# Point mutations in a minibinder against peptidyl-prolyl cis-trans isomerase C

Target, peptidyl-prolyl cis-trans isomerase C: MAKGKSKTGKVRASHILVEKHSQALDLIRRVQEGEDFGALAREHSSCSSAKKGGDLGYFSRGQMVKEFERAAYDLSVGAITTNPVKTQFGYHIIKRTG

Starting binder: GEEDDPDWRFYMRLIRQAERLHEEGPDDPEKREIIITIAKWALFVIVKDGRFRRIMRKMIEVFGEFADENPSVAEGLRKVREMLQ

Predicted starting complex, target first:
């Protein structure tokens, strides 16, 4: 059941970037309850990717900040982070899509 | 105009954060590491976005000196320069 493990290639992910830890926790809960991740990203994310439902496309190791990269690579495709991922930019909810 | 776009303001916030850090300590290795982190993220996102050529030019101006310090910054700047041609 442990999944995230890709050191051989690129991953694709979407994210929602918010300022407060409590906002991130609420958004995680709402996705887990069935709300659409992309719609929540469009409404709440402060990153310009919000217009694309949070989609960042494919990326390789070394392209993202370490905390984000580690979390994204550790996810199974289709899964989201169950705890907010803190970076210097705020709190991320990350969904791996490829 | 473009300057009212929330995405424009997002990019400018990152750029201004980097500028303040550089002004506060241009030779401070800890501050330079933070600027590199900002640059990697900002360049990655603007390349995927593809808008705001004035922001791209500003990123070249502010992040250009860090290209020799980080390969991802160098690659991002290369892509931005290509997009501006």
């Amino acid at each position: 059941m442990a999944k995230g493990k890709s050191k051989t290639g690129k991953v694709r992910a979407s994210h929602i970037l918010v300022e407060k830890h409590s906002q991130a926790l609420d958004l995680i809960r709402r996705v887990q309850e069935g709300e659409d991740f992309g719609a929540l990203a469009r409404e709440h994310s402060s990153c310009s990717s919000a217009k694309k439902g949070g989609d960042l496309g494919y990326f390789s190791r070394g392209q993202m900040v370490k905390e984000f990269e580690r979390a994204a690579y550790d996810l199974s495709v289709g899964a989201i982070t169950t705890n907010p991922v803190k970076t210097q930019f705020g709190y991320h909810i990350i969904k791996r899509t490829g | 105009g473009e300057e009212d776009d929330p995405d424009w303001r997002f990019y400018m916030r990152l750029i201004r954060q980097a500028e303040r850090l550089h002004e506060e300590g241009p030779d401070d290795p800890e501050k330079r590491e933070i600027i590199i982190t900002i640059a990697k993220w900002a360049l990655f996102v603007i390349v995927k976005d593809g808008r705001f050529r004035r922001i791209m030019r500003k990123m070249i101006e502010v992040f250009g000196e860090f290209a020799d310090e980080n390969p991802s910054v160098a690659e991002g700047l290369r892509k931005v320069r290509e997009m501006l041609q």

Every structure and binding outcome below was predicted by computation, and none was measured.

## Valine in place of Phe10

The binder's Phe10, in helix 1, rested against target Cys47. When valine went in, predicted affinity fell below that of the parent sequence, meaning the best design so far. The variant could not be placed reliably on the target, perhaps because valine was too short to reach the Cys47 loop.

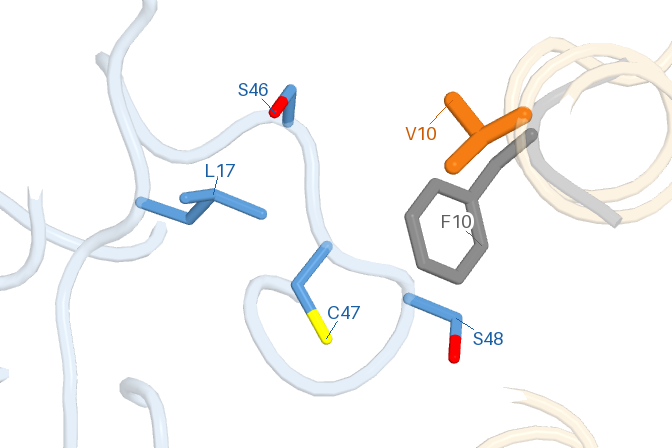
Valine (orange) in place of Phe10 (gray), laid onto the parent's pose, with target Leu17, Ser46, Cys47 and Ser48 (blue). Each close-up shows one of several predicted models, with close polar atoms joined by dashes; the text follows the consensus of the predictions, so the two can differ.

## Threonine in place of Val45

Val45, in binder helix 2, also touched target Cys47. Per the model, threonine there probably impaired recognition. No dependable binding arrangement emerged. Threonine has nearly the shape of valine, so the likely cost was a polar hydroxyl in a nonpolar contact.

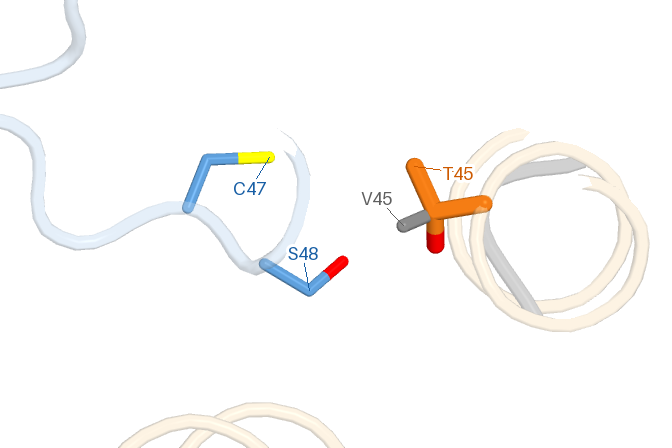
Threonine in place of Val45, with target Cys47 and Ser48.

## Phenylalanine in place of Trp41

Trp41, in binder helix 2, sat among target His15, Met64, Phe68, Phe89 and His92. Here phenylalanine raised predicted binding greatly, and the variant became the parent sequence. The new ring kept only the His15 and Phe89 contacts, suggesting that tryptophan had touched more of the pocket but fitted it less comfortably.

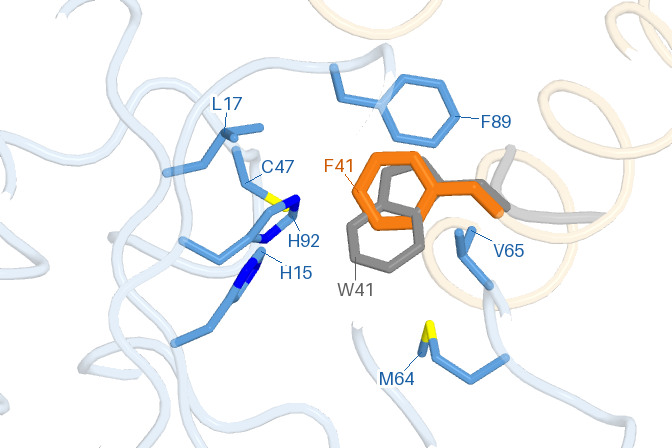
Phenylalanine in place of Trp41, with target His15, Met64, Phe89 and His92.

## Aspartate in place of Glu75

Glu75, in binder helix 4, grazed target Gln63. The binder bearing aspartate was predicted to stick about as well as the parent sequence, which was retained. Aspartate brushed Gln63 just as lightly and kept the negative charge, so side-chain length seemed unimportant.

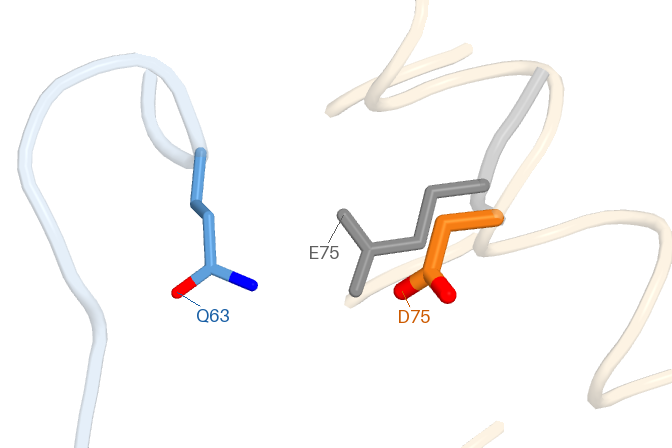
Aspartate in place of Glu75, with target Gln63.

## Arginine in place of Lys48

Lys48, in binder helix 2, made a backbone hydrogen bond with target Lys52. When arginine was introduced, computed affinity fell. It kept that bond, formed a salt bridge with target Asp55 and leaned on Leu56, but its charge lay close to that of Lys52. Repulsion may have outweighed the added contacts.

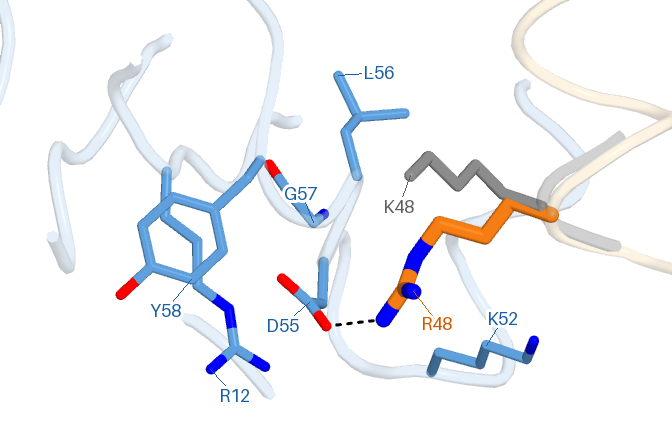
Arginine in place of Lys48, with target Lys52, Asp55 and Leu56.

## Isoleucine in place of Phe10

In the parent sequence, Phe10 now lay against target Ser46 and Cys47. According to the model, isoleucine probably impaired recognition severely. The complex became uncertain, suggesting that a branched hydrophobic side chain could not stand in for a flat ring along this loop.

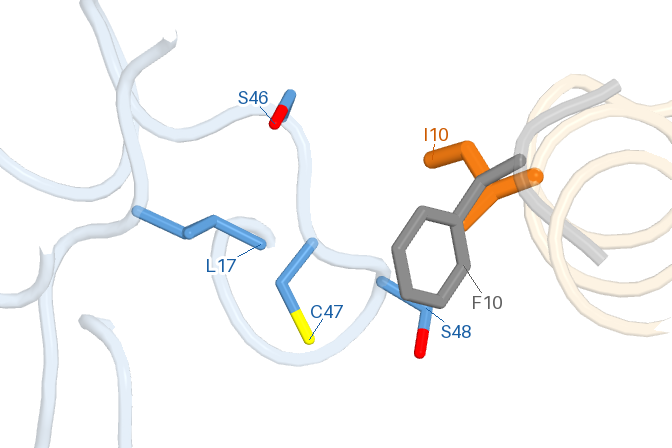
Isoleucine in place of Phe10, with target Ser46, Cys47 and Ser48.

## Isoleucine in place of Phe44

Phe44, in binder helix 2, covered target Leu56, Phe59 and Met64. Here isoleucine lowered predicted binding sharply. The variant found no convincing placement. An aromatic ring probably spanned this broad hydrophobic patch in a way that the shorter side chain could not.

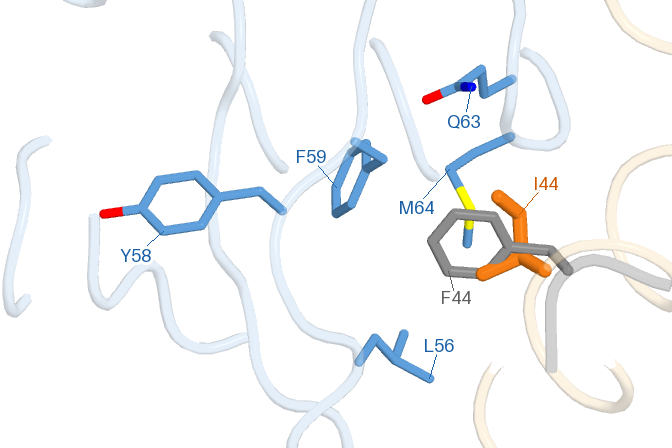
Isoleucine in place of Phe44, with target Leu56, Phe59 and Met64.

## Phenylalanine in place of Thr37

Thr37, in binder helix 2, touched target Val65, Gln88 and Phe89. The binder bearing phenylalanine there was expected to stick far worse than the parent sequence. Its position on the target was unresolved, possibly because a rigid, bulky ring could not fit between these residues.

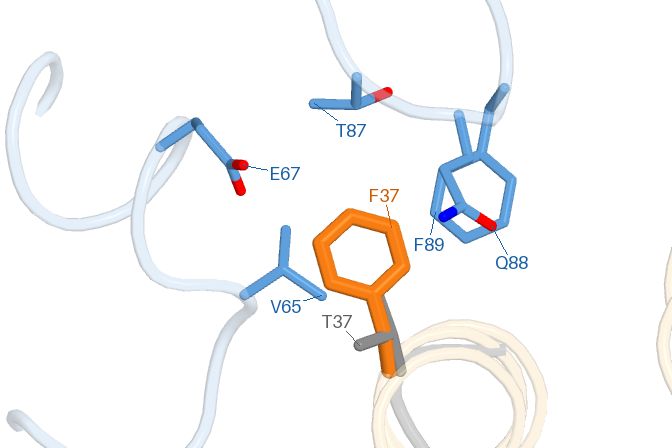
Phenylalanine in place of Thr37, with target Val65, Gln88 and Phe89.

## Lysine in place of Arg51

Arg51, in a binder loop, lay against target Lys51 despite their like charges. When lysine went into the binder, predicted affinity dropped. The packing disappeared while the charges stayed close, so the mutation probably kept the repulsion and lost the contact that had offset it.

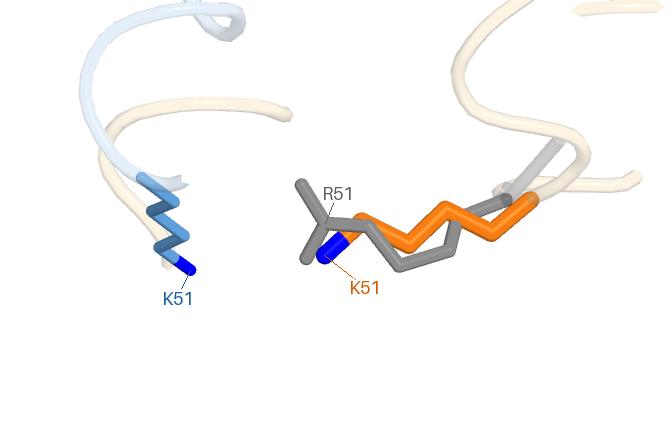
Lysine in place of binder Arg51, with target Lys51.

## Tyrosine in place of Phe10

The binder's Phe10 still contacted target Ser46 and Cys47. Per the model, tyrosine probably weakened recognition a great deal. No trustworthy complex was obtained. Tyrosine adds only a hydroxyl, which may have lacked either room or a hydrogen-bond partner at the ring's tip.

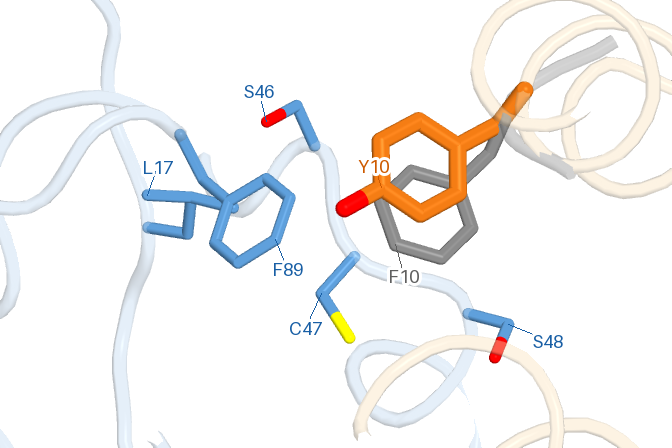
Tyrosine in place of Phe10, with target Leu17, Ser46, Cys47 and Phe89.

## Lysine in place of Glu75

The binder's Glu75 made only glancing contact with target Gln63. Here lysine lowered modelled binding steeply. It formed no stable contact with the target, and losing so light a touch hardly explained the result. Since aspartate had been tolerated, the charge reversal may have upset longer-range electrostatics or the binder's own fold.

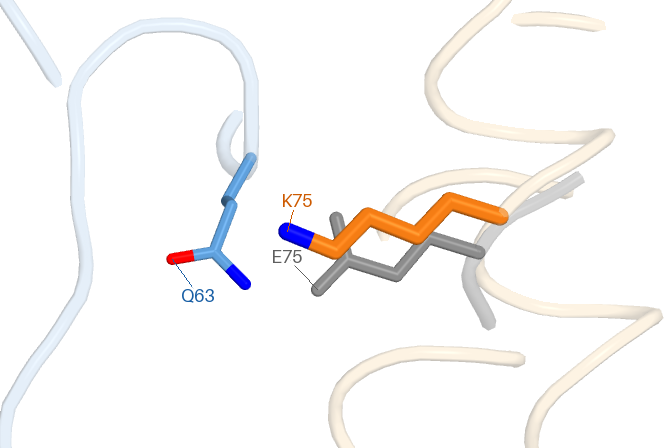
Lysine in place of Glu75, with target Gln63.

## Methionine in place of Gln17

Gln17, in binder helix 1, scarcely reached target Gln88. The binder bearing methionine was predicted to stick better than the parent sequence and replaced it. Met17 settled against target Gln88 and Phe89, while binder Thr37 lost contact with both. A flexible, nonpolar side chain probably suited the Phe89 ring better than an amide had.

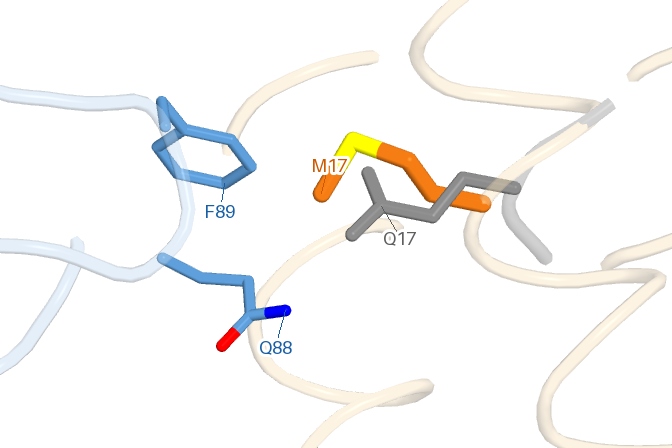
Methionine in place of Gln17, with target Gln88 and Phe89.

## Tyrosine in place of Phe41

In the new parent sequence, Phe41 nestled against target His15, Met64, Val65 and Phe89. When tyrosine was put there, predicted affinity plunged. The variant had no reliable bound structure. Its hydroxyl probably crowded the largely hydrophobic pocket or was buried without a partner.

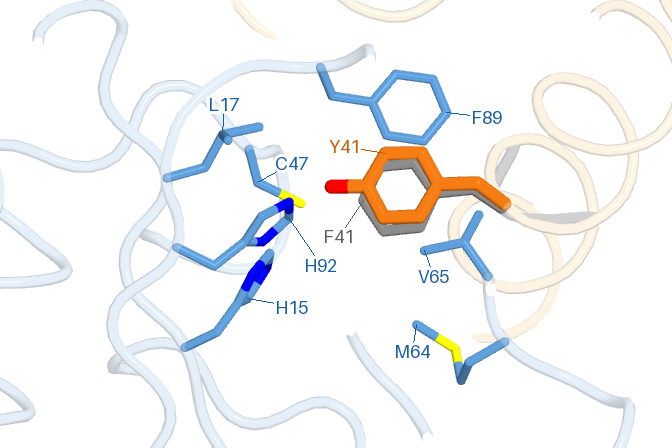
Tyrosine in place of Phe41, with target His15, Met64, Val65 and Phe89.

## Leucine in place of Phe41

Leucine removed the binder ring that lay against target His15, Met64, Val65 and Phe89. By the model's estimate, this mutation probably impaired recognition greatly. The binding mode was left in doubt. Although hydrophobic, leucine may have lacked the flat face needed against the target's His15 and Phe89.

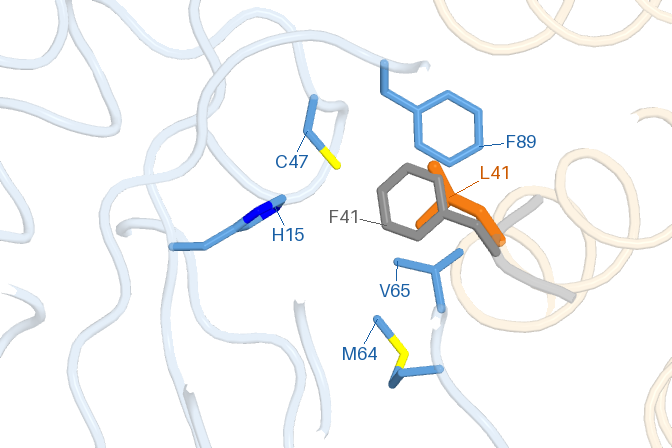
Leucine in place of Phe41, with target His15, Met64, Val65 and Phe89.

## Arginine in place of Ile34

Ile34, in binder helix 2, leaned on target Gln88. Here arginine raised predicted binding, and the mutation was carried forward. Arg34 made a backbone hydrogen bond with Gln88, and binder Thr37 regained contact with target Phe89. A hydrogen bond probably served this polar loop residue better than hydrophobic contact alone.

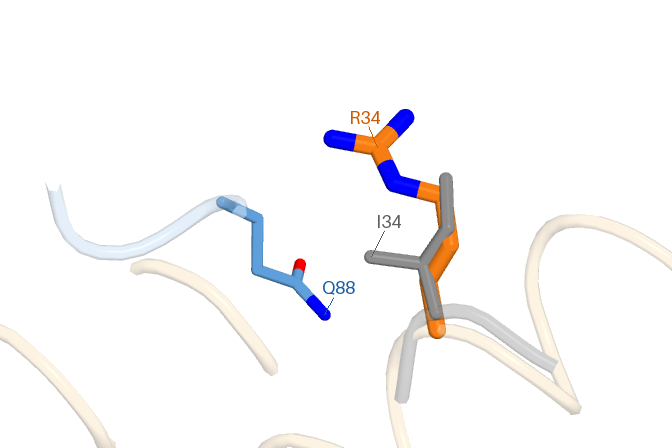
Arginine in place of Ile34, with target Gln88.

## Isoleucine in place of Phe41

The binder's Phe41 remained in contact with target His15, Met64, Val65 and Phe89. The variant bearing isoleucine was computed to stick far worse than the parent sequence. It could not be positioned with any certainty. Like leucine, isoleucine probably filled the pocket less well than a phenyl ring did.

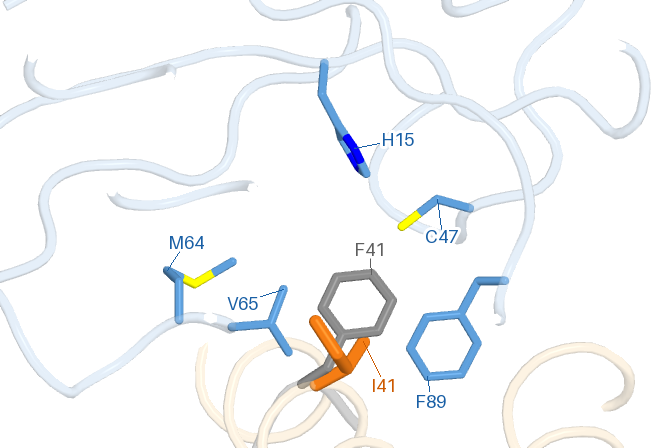
Isoleucine in place of Phe41, with target His15, Met64, Val65 and Phe89.

## Glutamate in place of Thr37

The binder's Thr37 now touched target Val65 and Phe89. When glutamate went in, predicted affinity rose, and the variant became the parent sequence. Glu37 kept the Val65 contact and hydrogen-bonded to the backbone of target Lys66, though it lay near the like-charged Glu67. Elsewhere, binder Glu33 gained a salt bridge with target Lys66 and binder Lys40 met target Gln63, while binder Phe41 lost its Val65 contact. Backbone NH groups at the start of a helix often welcome a carboxylate, which may explain why flexible glutamate helped where phenylalanine had not.

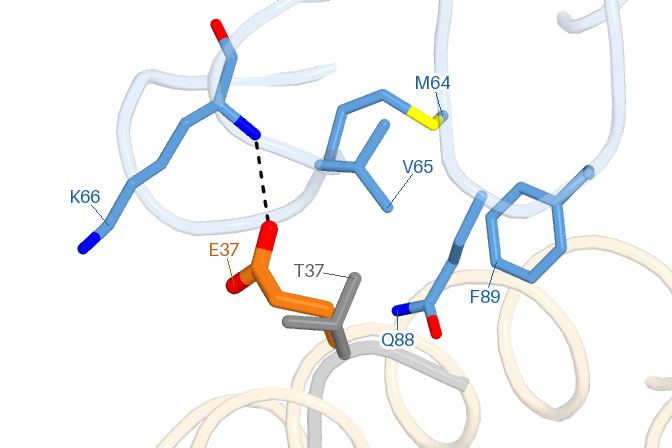
Glutamate in place of Thr37, with target Val65, Lys66 and Phe89.

## The resulting design

The best design overall had this sequence: GEEDDPDWRFYMRLIRMAERLHEEGPDDPEKRERIIEIAKFALFVIVKDGRFRRIMRKMIEVFGEFADENPSVAEGLRKVREMLQ

It carried methionine in place of Gln17, arginine in place of Ile34, glutamate in place of Thr37 and phenylalanine in place of Trp41. Its predicted binding was far better than that of the starting binder, and its interface was modelled with confidence.

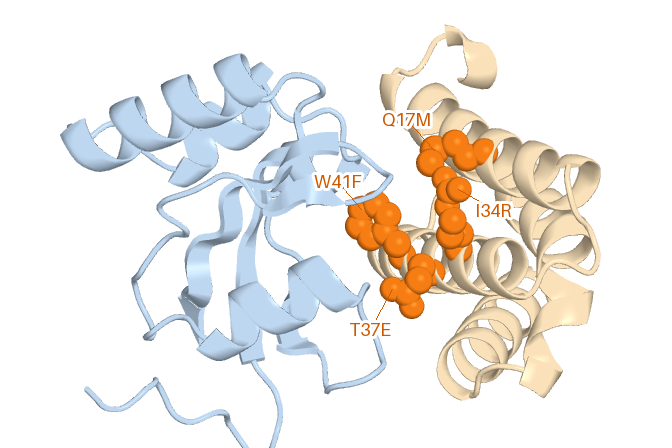
The whole final complex, with the target pale blue, the binder pale orange and the side chains that differ from the start as orange spheres.

## What this target wanted from a binder

The predictions favored an interface built on phenylalanines: binder Phe41 against target His15, Met64 and Phe89, binder Phe44 across target Leu56, Phe59 and Met64, and binder Phe10 along target Ser46 to Ser48. Nonpolar side chains supported them, with binder Val45 on target Cys47 and binder Met17 on target Gln88 and Phe89.

Around this core, they favored hydrogen bonds involving the backbone, linking binder Arg34, Glu37 and Lys48 to target Gln88, Lys66 and Lys52, respectively. They also preferred arginine over lysine at binder position 51 and an acidic residue at 75.

The binder changes they disfavored were aliphatic replacements for any of the three rings, added hydroxyls at 10, 41 or 45, tryptophan at 41, phenylalanine at 37, arginine at 48 and lysine at 75.